The target was a DUF982 domain-containing protein from the Rhizobium/Agrobacterium group.

Target sequence: MTSDVTEANDAVWSSPVRVRVGYGFPETIRGPREALEYLNWRWPVREGTYYIKALKECAACLQRKLPLENVRETFVLASIEAKMLN

Starting binder sequence: MSIRERLEKRQKKLQKLGDRLYRKIKDEELMKEIEAEYDGVRSRALAAVQKLKAAESSARYKRRLSKLGKVVAEIEKELAELIEKFEKLLAELA

This is the structural model for those sequences.
């Protein structure tokens, strides 16, 4: 359950998303701030429908314009699209 | 090279060492310990980089940067220590 107002830049999802960048350690992504960093700097391919959508939604969520948990769903879909979930 | 760029470069080096180390660790308990340590330092370094980015856009840049100096020094030390630890572990597991 999100707070009454999406918290500032440090808002976190009720359930984190685990991703693996390449062959390294799994990394726990706890919210839109961390997700946006991964989408900008760690993503294997900077294209795809869910990738573009996740970029926009994470940024908008940090500005309190979108529900926190809906953005999580989009990030999960982007992670699946890029074969990074798990 | 700016302070922010230096932190980002060290984060990238740590990630590359971590990729290699992950493939070599066989001990489950060691794996959990190293994963948690990496994730913690990674998260704190990211937070520091974001604060530096915000300070760079502030009209009060010099004052904000001065306040961040201790935090940045602490994170640089944590990154350097973990990089060294990963290098040692890679050598031991070779």
């Amino acid at each position: 359950m999100t707070s009454d107002v999406t918290e500032a830049n440090d808002a976190v999802w009720s359930s984190p998303v685990r991703v693996r960048v390449g062959y390294g350690f799994p990394e726990t992504i706890r919210g839109p701030r961390e997700a946006l960093e991964y989408l900008n700097w760690r993503w294997p391919v900077r294209e795809g429908t869910y990738y573009i959508k996740a970029l926009k939604e994470c940024a908008a969520c940090l500005q309190r314009k979108l529900p926190l948990e809906n953005v999580r769903e989009t990030f999960v879909l982007a992670s699946i699209e890029a074969k990074m979930l798990n | 090279m700016s302070i922010r760029e230096r932190l980002e470069k060290r984060q990238k080096k740590l990630q590359k060492l971590g990729d290699r180390l992950y493939r070599k660790i066989k001990d489950e308990e060691l794996m959990k310990e190293i994963e948690a340590e990496y994730d913690g330092v990674r998260s704190r370094a990211l937070a520091a980089v974001q604060k530096l980015k915000a300070a760079e856009s502030s009209a009060r840049y010099k004052r904000r940067l001065s306040k961040l100096g201790k935090v940045v020094a602490e994170i640089e030390k944590e990154l350097a220590e973990l990089i060294e630890k990963f290098e040692k572990l890679l050598a031991e597991l070779a």

All structures and binding outcomes described here were predicted computationally, and none was measured.

## Variant 1: L46M

L46M, in binder helix 2, outperformed the starting design in silico. Leucine had rested against target E34 and E37, whereas methionine lay against target E34 and Y38. Its longer, flexible side chain may have made it easier to reach the aromatic ring. This variant became the running best.

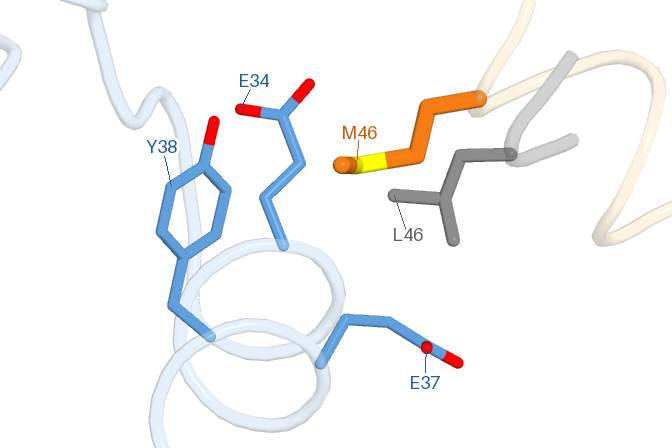
L46M beside target E34, E37 and Y38, with the old side chain in gray, the new one in orange and target residues in blue. Each close-up shows one of several predicted models, with close polar atoms joined by dashes; the text goes by what most predictions agree on, which may be fewer bonds.

## Variant 2: R42Y

With R42Y in helix 2, the binder underperformed the running best in silico by a wide margin. Although close to the like-charged target R30, the arginine had formed a salt bridge with target E27 and hydrogen bonds to target Y38 and the T28 backbone. A neutral, rigid tyrosine probably could not reproduce this network, and no reliable complex was predicted.

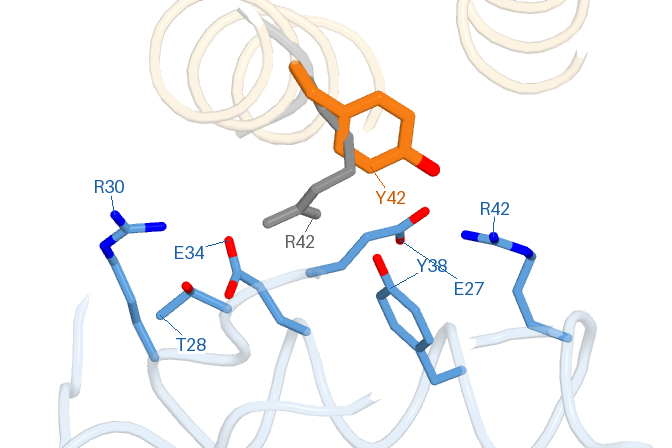
R42Y laid onto the earlier design's pose, near target E27, T28, R30 and Y38.

## Variant 3: D39E and K53G

Together, the helix 2 edits D39E and K53G greatly underperformed in silico. Binder D39 had hydrogen-bonded to target T28 and paired with target R30, while binder K53 had formed a salt bridge with target E37. Glutamate lengthens the acidic side chain, and glycine removes a charge and tends to destabilize helices. The binding mode became uncertain, but neither edit could be blamed individually.

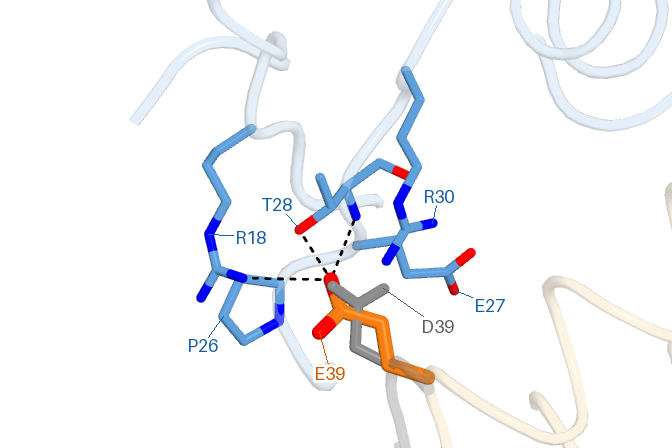
D39E with target E27, T28 and R30.

## Variant 4: E35S

E35S, also in helix 2, strongly underperformed the running best in silico. The glutamate had lain along target F25 and P26 and made a salt bridge with target R18. Serine is uncharged and likely too short to cover that surface, which could explain why the variant found no well-defined placement.

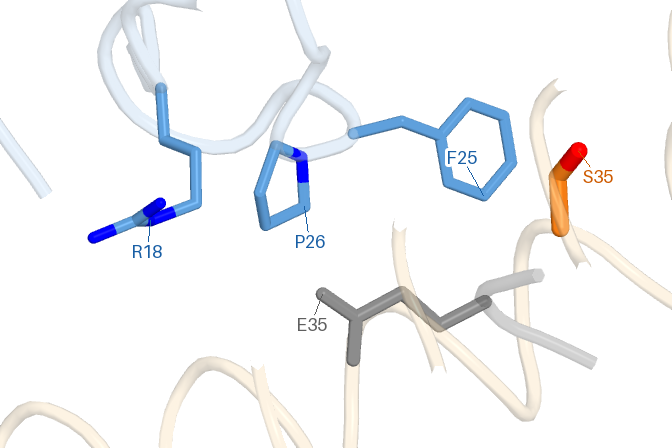
E35S with target R18, F25 and P26.

## Variant 5: Y22E

The helix 1 edit Y22E underperformed heavily in silico. The tyrosine had covered target R20, G24 and F25 and hydrogen-bonded to that arginine. Glutamate could in principle pair with an arginine, yet no dependable complex emerged, suggesting that charge was a poor substitute for the broad phenol side chain.

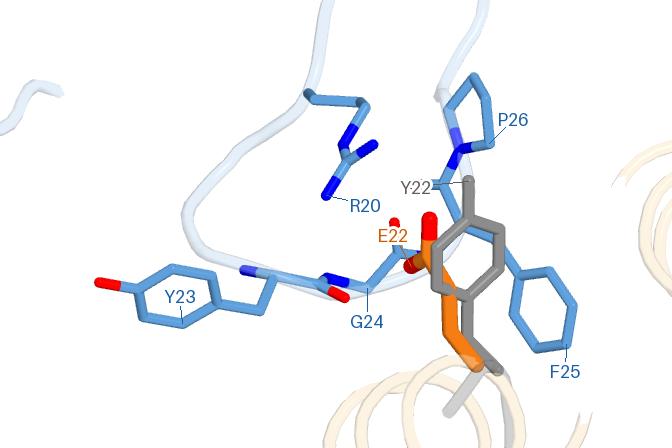
Y22E superimposed on the earlier design's pose, beside target R20, G24 and F25.

## Variant 6: Y22F

At the same position, Y22F also underperformed by a large margin in silico. Phenylalanine kept the ring but lacked the hydroxyl needed to hydrogen-bond with target R20, and its docking was unresolved. An aromatic ring alone appeared insufficient, although the hydroxyl could have mattered for its fit or polarity rather than for that particular bond.

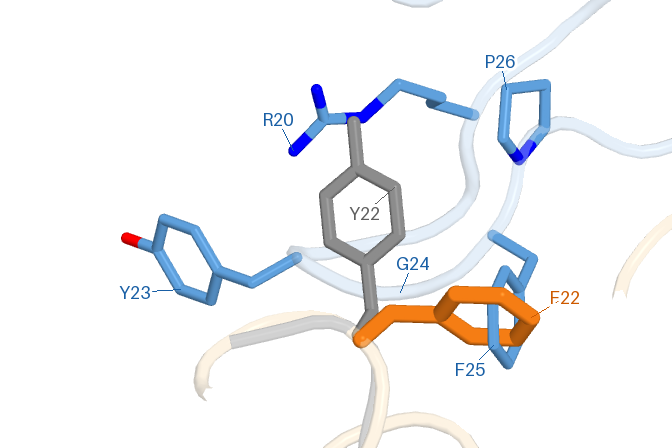
Y22F laid onto the earlier design's pose, with target R20, G24 and F25.

## Variant 7: D19E

D19E, in helix 1, outperformed the running best in silico and replaced it. Both acids sat against target G24, and hydrogen bonds were lost from binder Q15 to target R42 and from binder Y22 to target R20. The contacts therefore did not explain the gain, though glutamate's greater helix propensity may have helped. The Y22 hydrogen bond was apparently dispensable in this setting.

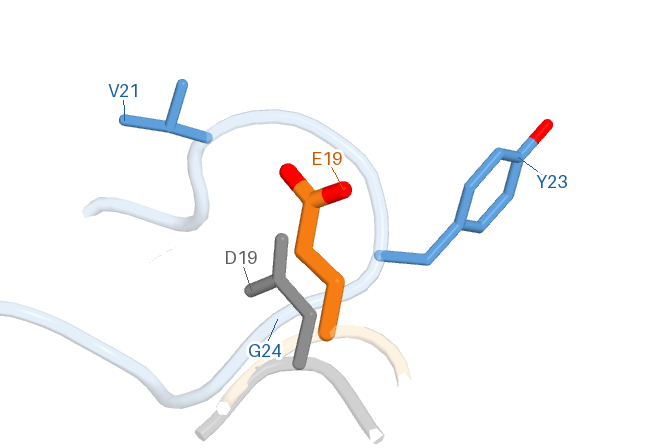
D19E beside target V21, Y23 and G24.

## Variant 8: E35N

In silico, E35N greatly underperformed the running best. In that design, binder E35 contacted target F25 and P26 without the earlier salt bridge. Asparagine, like serine, left the complex poorly defined. Both are shorter and neutral, so glutamate's reach across this loop may have mattered alongside its charge.

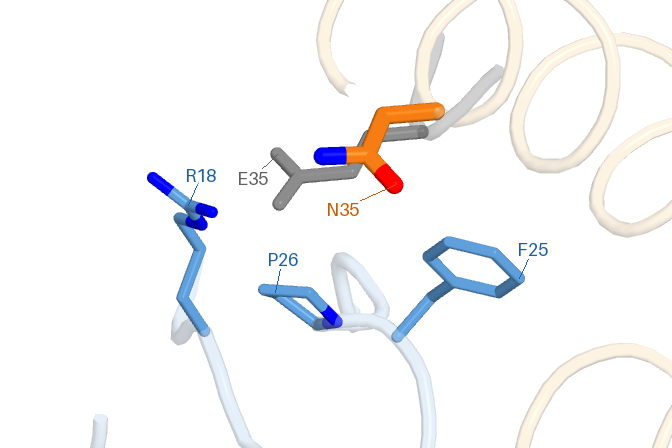
E35N overlaid on the earlier design's pose, near target R18, F25 and P26.

## Variant 9: M31R

Introducing M31R into helix 2 made the binder underperform severely in silico. The methionine had been part of a largely hydrophobic cluster around target F25. Arginine would bring a charge that is costly to bury there, a plausible reason that no convincing bound arrangement was found.

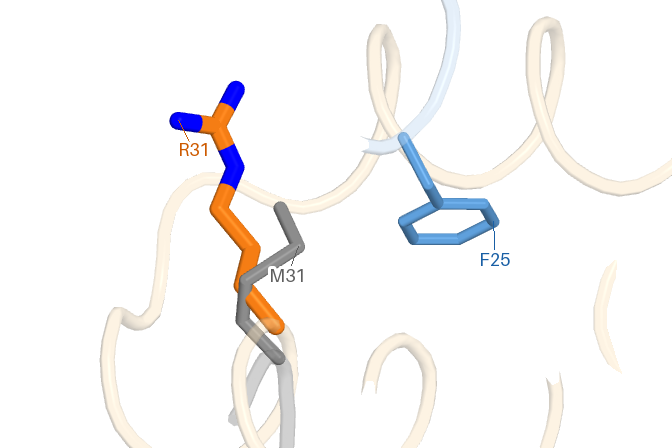
M31R laid onto the earlier design's pose, next to target F25.

## Variant 10: Y22G

Y22G underperformed the running best in silico by a large amount. Glycine removed the whole side chain that had rested on target R20, G24 and F25, and it may also have loosened helix 1. As with the other replacements of this tyrosine, the binder could not be placed reliably.

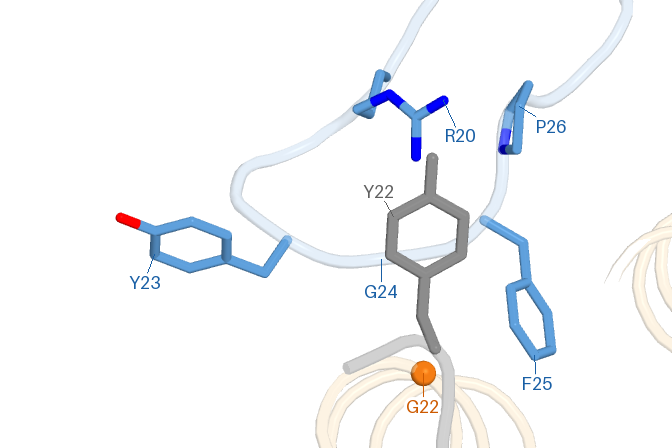
Y22G with target R20, G24 and F25.

## Variant 11: Y38F

The helix 2 edit Y38F strongly underperformed in silico. Binder Y38 had lain against target F25 and E27 while hydrogen-bonding to the glutamate. Phenylalanine cannot donate that bond, and the predicted complex became uncertain, which suggested that the hydroxyl helped anchor the helix.

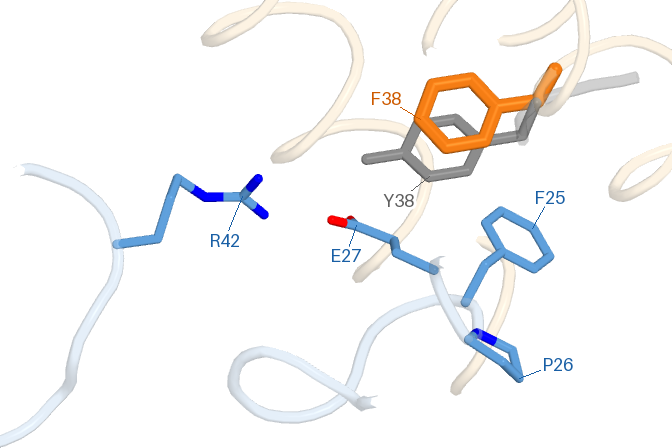
Y38F superimposed on the earlier design's pose, with target F25, P26 and E27.

## Variant 12: D39V

A binder carrying D39V underperformed substantially in silico. The aspartate had contacted target E27 and hydrogen-bonded to both the side chain and backbone of target T28. The binder now adopted another pose, with valine against target L36, L55 and A59. Losing the polar anchor on the target strand probably allowed this shift, and the new hydrophobic contacts did not compensate.

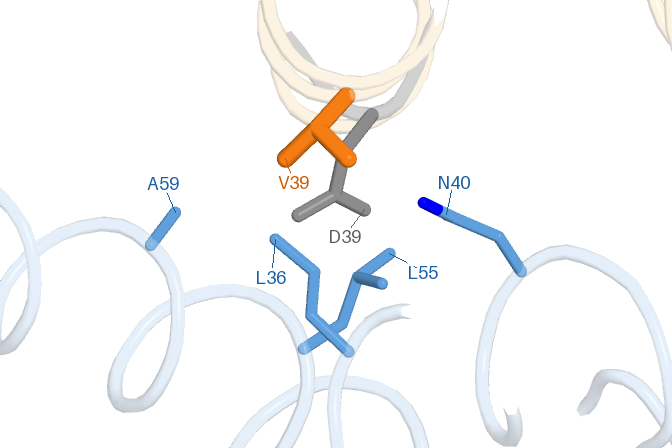
D39V near target L36, L55 and A59, with the old binder laid onto the new pose.

## Variant 13: Q50L

Q50L, in helix 2, outperformed the running best in silico by a wide margin and was carried forward. Glutamine had contacted only target R33, whereas leucine also reached target E34 and E37. The carbon stems of these charged residues likely offered a useful nonpolar surface. Elsewhere, binder Q15 regained its hydrogen bond to target R42, and binder R42 no longer sat close to target R30.

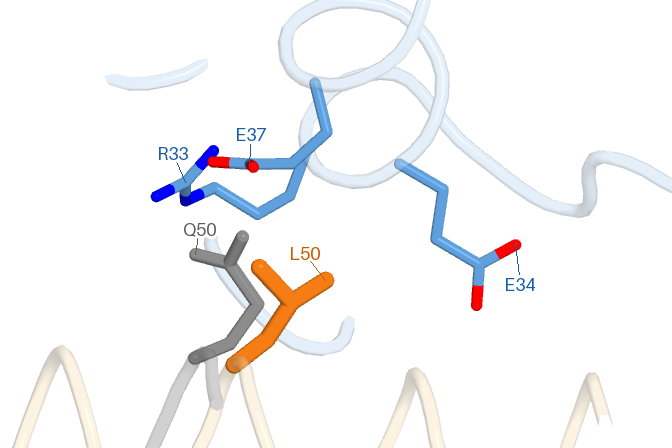
Q50L against target R33, E34 and E37.

## Variant 14: A47T

A47T, in helix 2, performed about the same as the running best in silico and was not retained. Alanine had grazed target R30, and threonine only brushed target E34, consistent with a peripheral position. A new hydrogen bond from binder S43 to target R30 brought no clear net benefit.

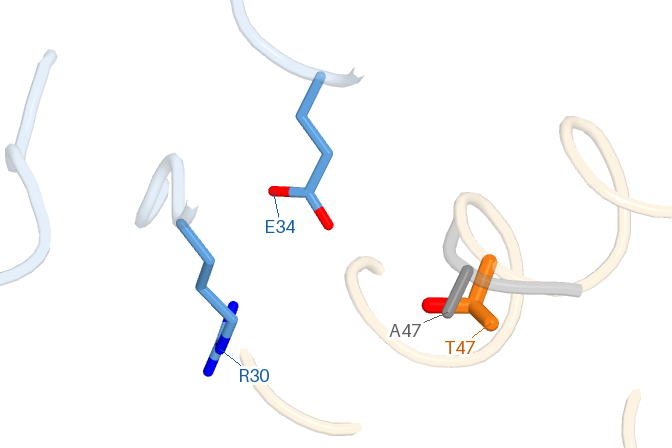
A47T with target R30 and E34.

## Variant 15: D39S

D39S fell far short in silico, underperforming the running best. The aspartate's hydrogen bonds to target T28 disappeared as the binder changed pose, leaving serine in only light contact with target L36, N40, L55 and A59. Since valine had also led to a shift, the site seemed to need the carboxylate rather than merely a small or polar side chain.

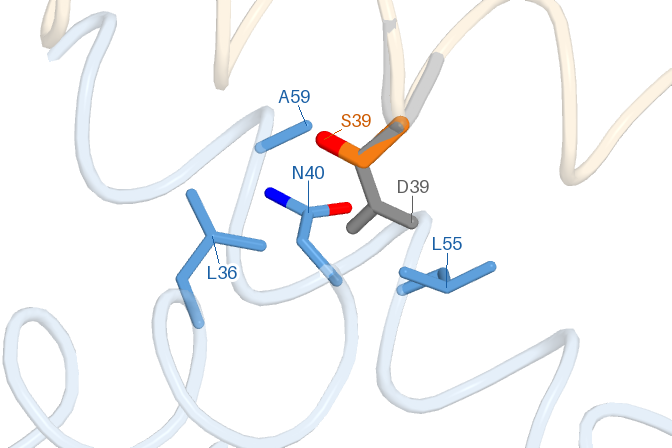
D39S near target L36, N40, L55 and A59, with the old binder laid onto the new pose.

## Variant 16: Q15H and I34L

Combining Q15H in helix 1 with I34L in helix 2 gave a variant that outperformed in silico and became the running best. Glutamine had hydrogen-bonded to target R42, while histidine instead lay against target V21 and bonded to its backbone. Leucine kept isoleucine's contact with target F25.

Nearby, binder E19 traded its contact with target G24 for a hydrogen bond to the target Y23 backbone, and binder Y22 reached target P26. Binder S43 bonded to target R30, and binder I25 lost contact with target F25. A closer fit to the target loop may explain the gain, but neither edit was tested alone.

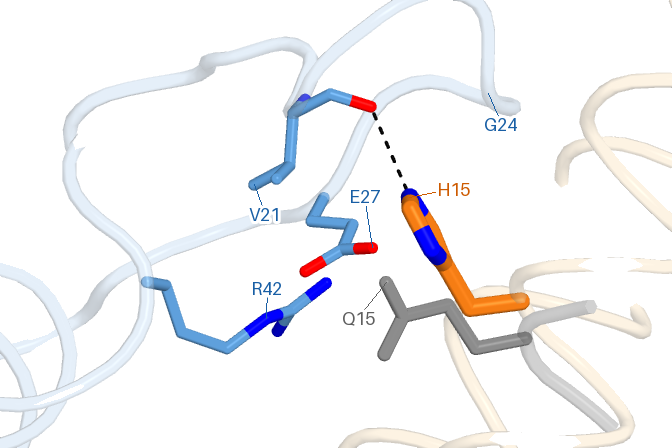
Q15H with target V21, G24, E27 and R42.

## Variant 17: Y38F

Applied to the new running best, Y38F again underperformed greatly in silico. This time the ring stayed against target F25 and E27, but the hydrogen bond to E27 was gone. Binder E19 also lost its hold on target Y23, and binder L21 left target F25, although binder H15 gained a bond to target R42. The result suggested that ring contact could not replace the hydroxyl.

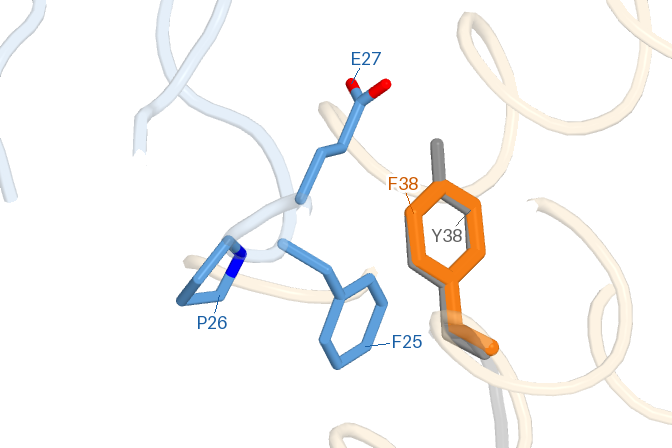
Y38F beside target F25, P26 and E27.

## Variant 18: G18Y

With G18Y in helix 1, the design underperformed sharply in silico. The glycine had lain just within reach of target Y23, G24 and F25. Despite making little contact, it probably left room for this loop to approach the helix. Tyrosine would crowd that space, and no trustworthy complex was obtained.

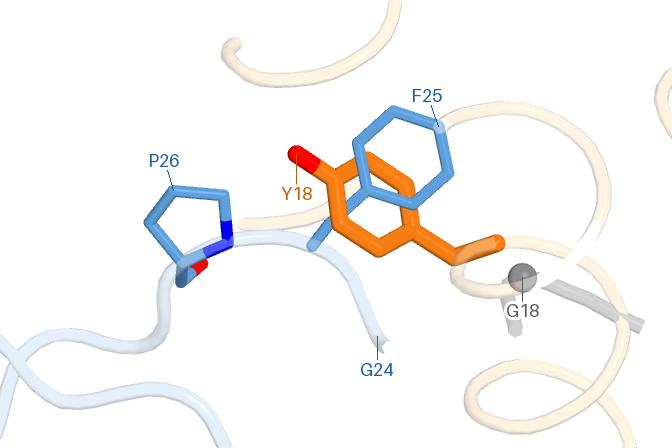
G18Y overlaid on the earlier design's pose, near target G24, F25 and P26.

## Variant 19: Y38W

Y38W underperformed the running best in silico, and the deficit was large. Tryptophan is bulkier than tyrosine and carries its hydrogen-bond donor in a different place. It likely could not both fit against target F25 and bond to target E27, and the binding mode was left undetermined.

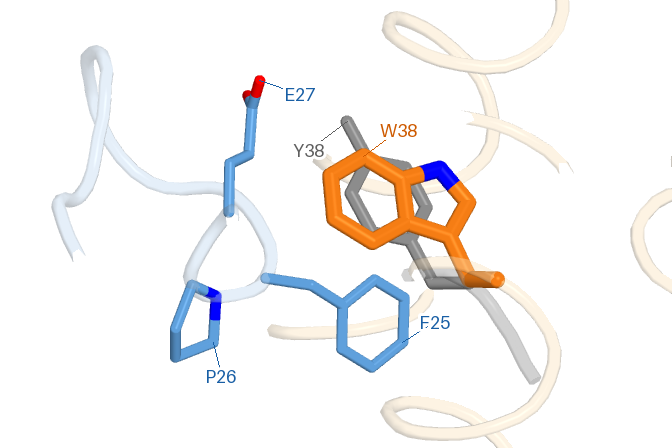
Y38W with target F25, P26 and E27.

## Final design and target preferences

The best design overall was variant 16, which carried Q15H, D19E, I34L, L46M and Q50L. It far outperformed the starting design in silico, and its interface was predicted with confidence.

Final binder sequence: MSIRERLEKRQKKLHKLGERLYRKIKDEELMKELEAEYDGVRSRAMAAVLKLKAAESSARYKRRLSKLGKVVAEIEKELAELIEKFEKLLAELA

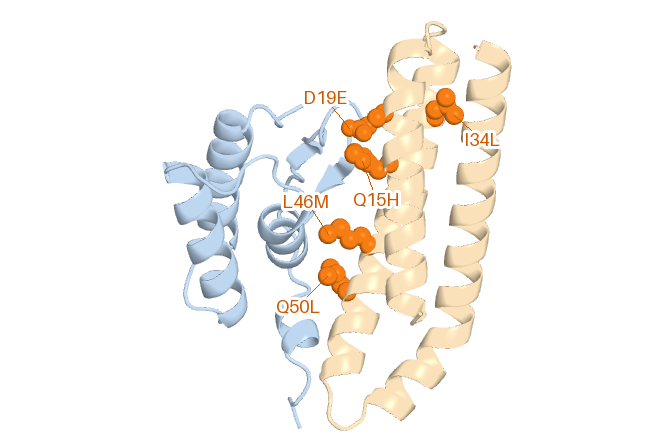
The whole final complex, with the target in pale blue, the binder in pale orange and side chains that differ from the start as orange spheres.

The predictions favored a largely hydrophobic pocket around target F25, built from binder L21, Y22, M31, L34, Y38 and F86. Position 22 called for tyrosine, and position 35 for glutamate, which spanned target F25 and P26 and could pair with target R18. Glycine at binder position 18 appeared to make room for the loop, while binder H15 and E19 hydrogen-bonded to its backbone.

Along the target strand at E27 and T28, the predictions favored specific polar groups: the hydroxyl of binder Y38, the carboxylate of D39 and the guanidinium of R42. Against the target helix bearing R33, E34, E37 and Y38, they favored hydrophobic methionine at binder position 46 and leucine at 50. Binder K53 paired with target E37, though its contribution was never isolated.

The changes to avoid for predicted binding were bulk at binder position 18, a positive charge at 31, shorter neutral side chains at 35, neutral replacements at 39 or 42, and even conservative aromatic swaps at 22 or 38.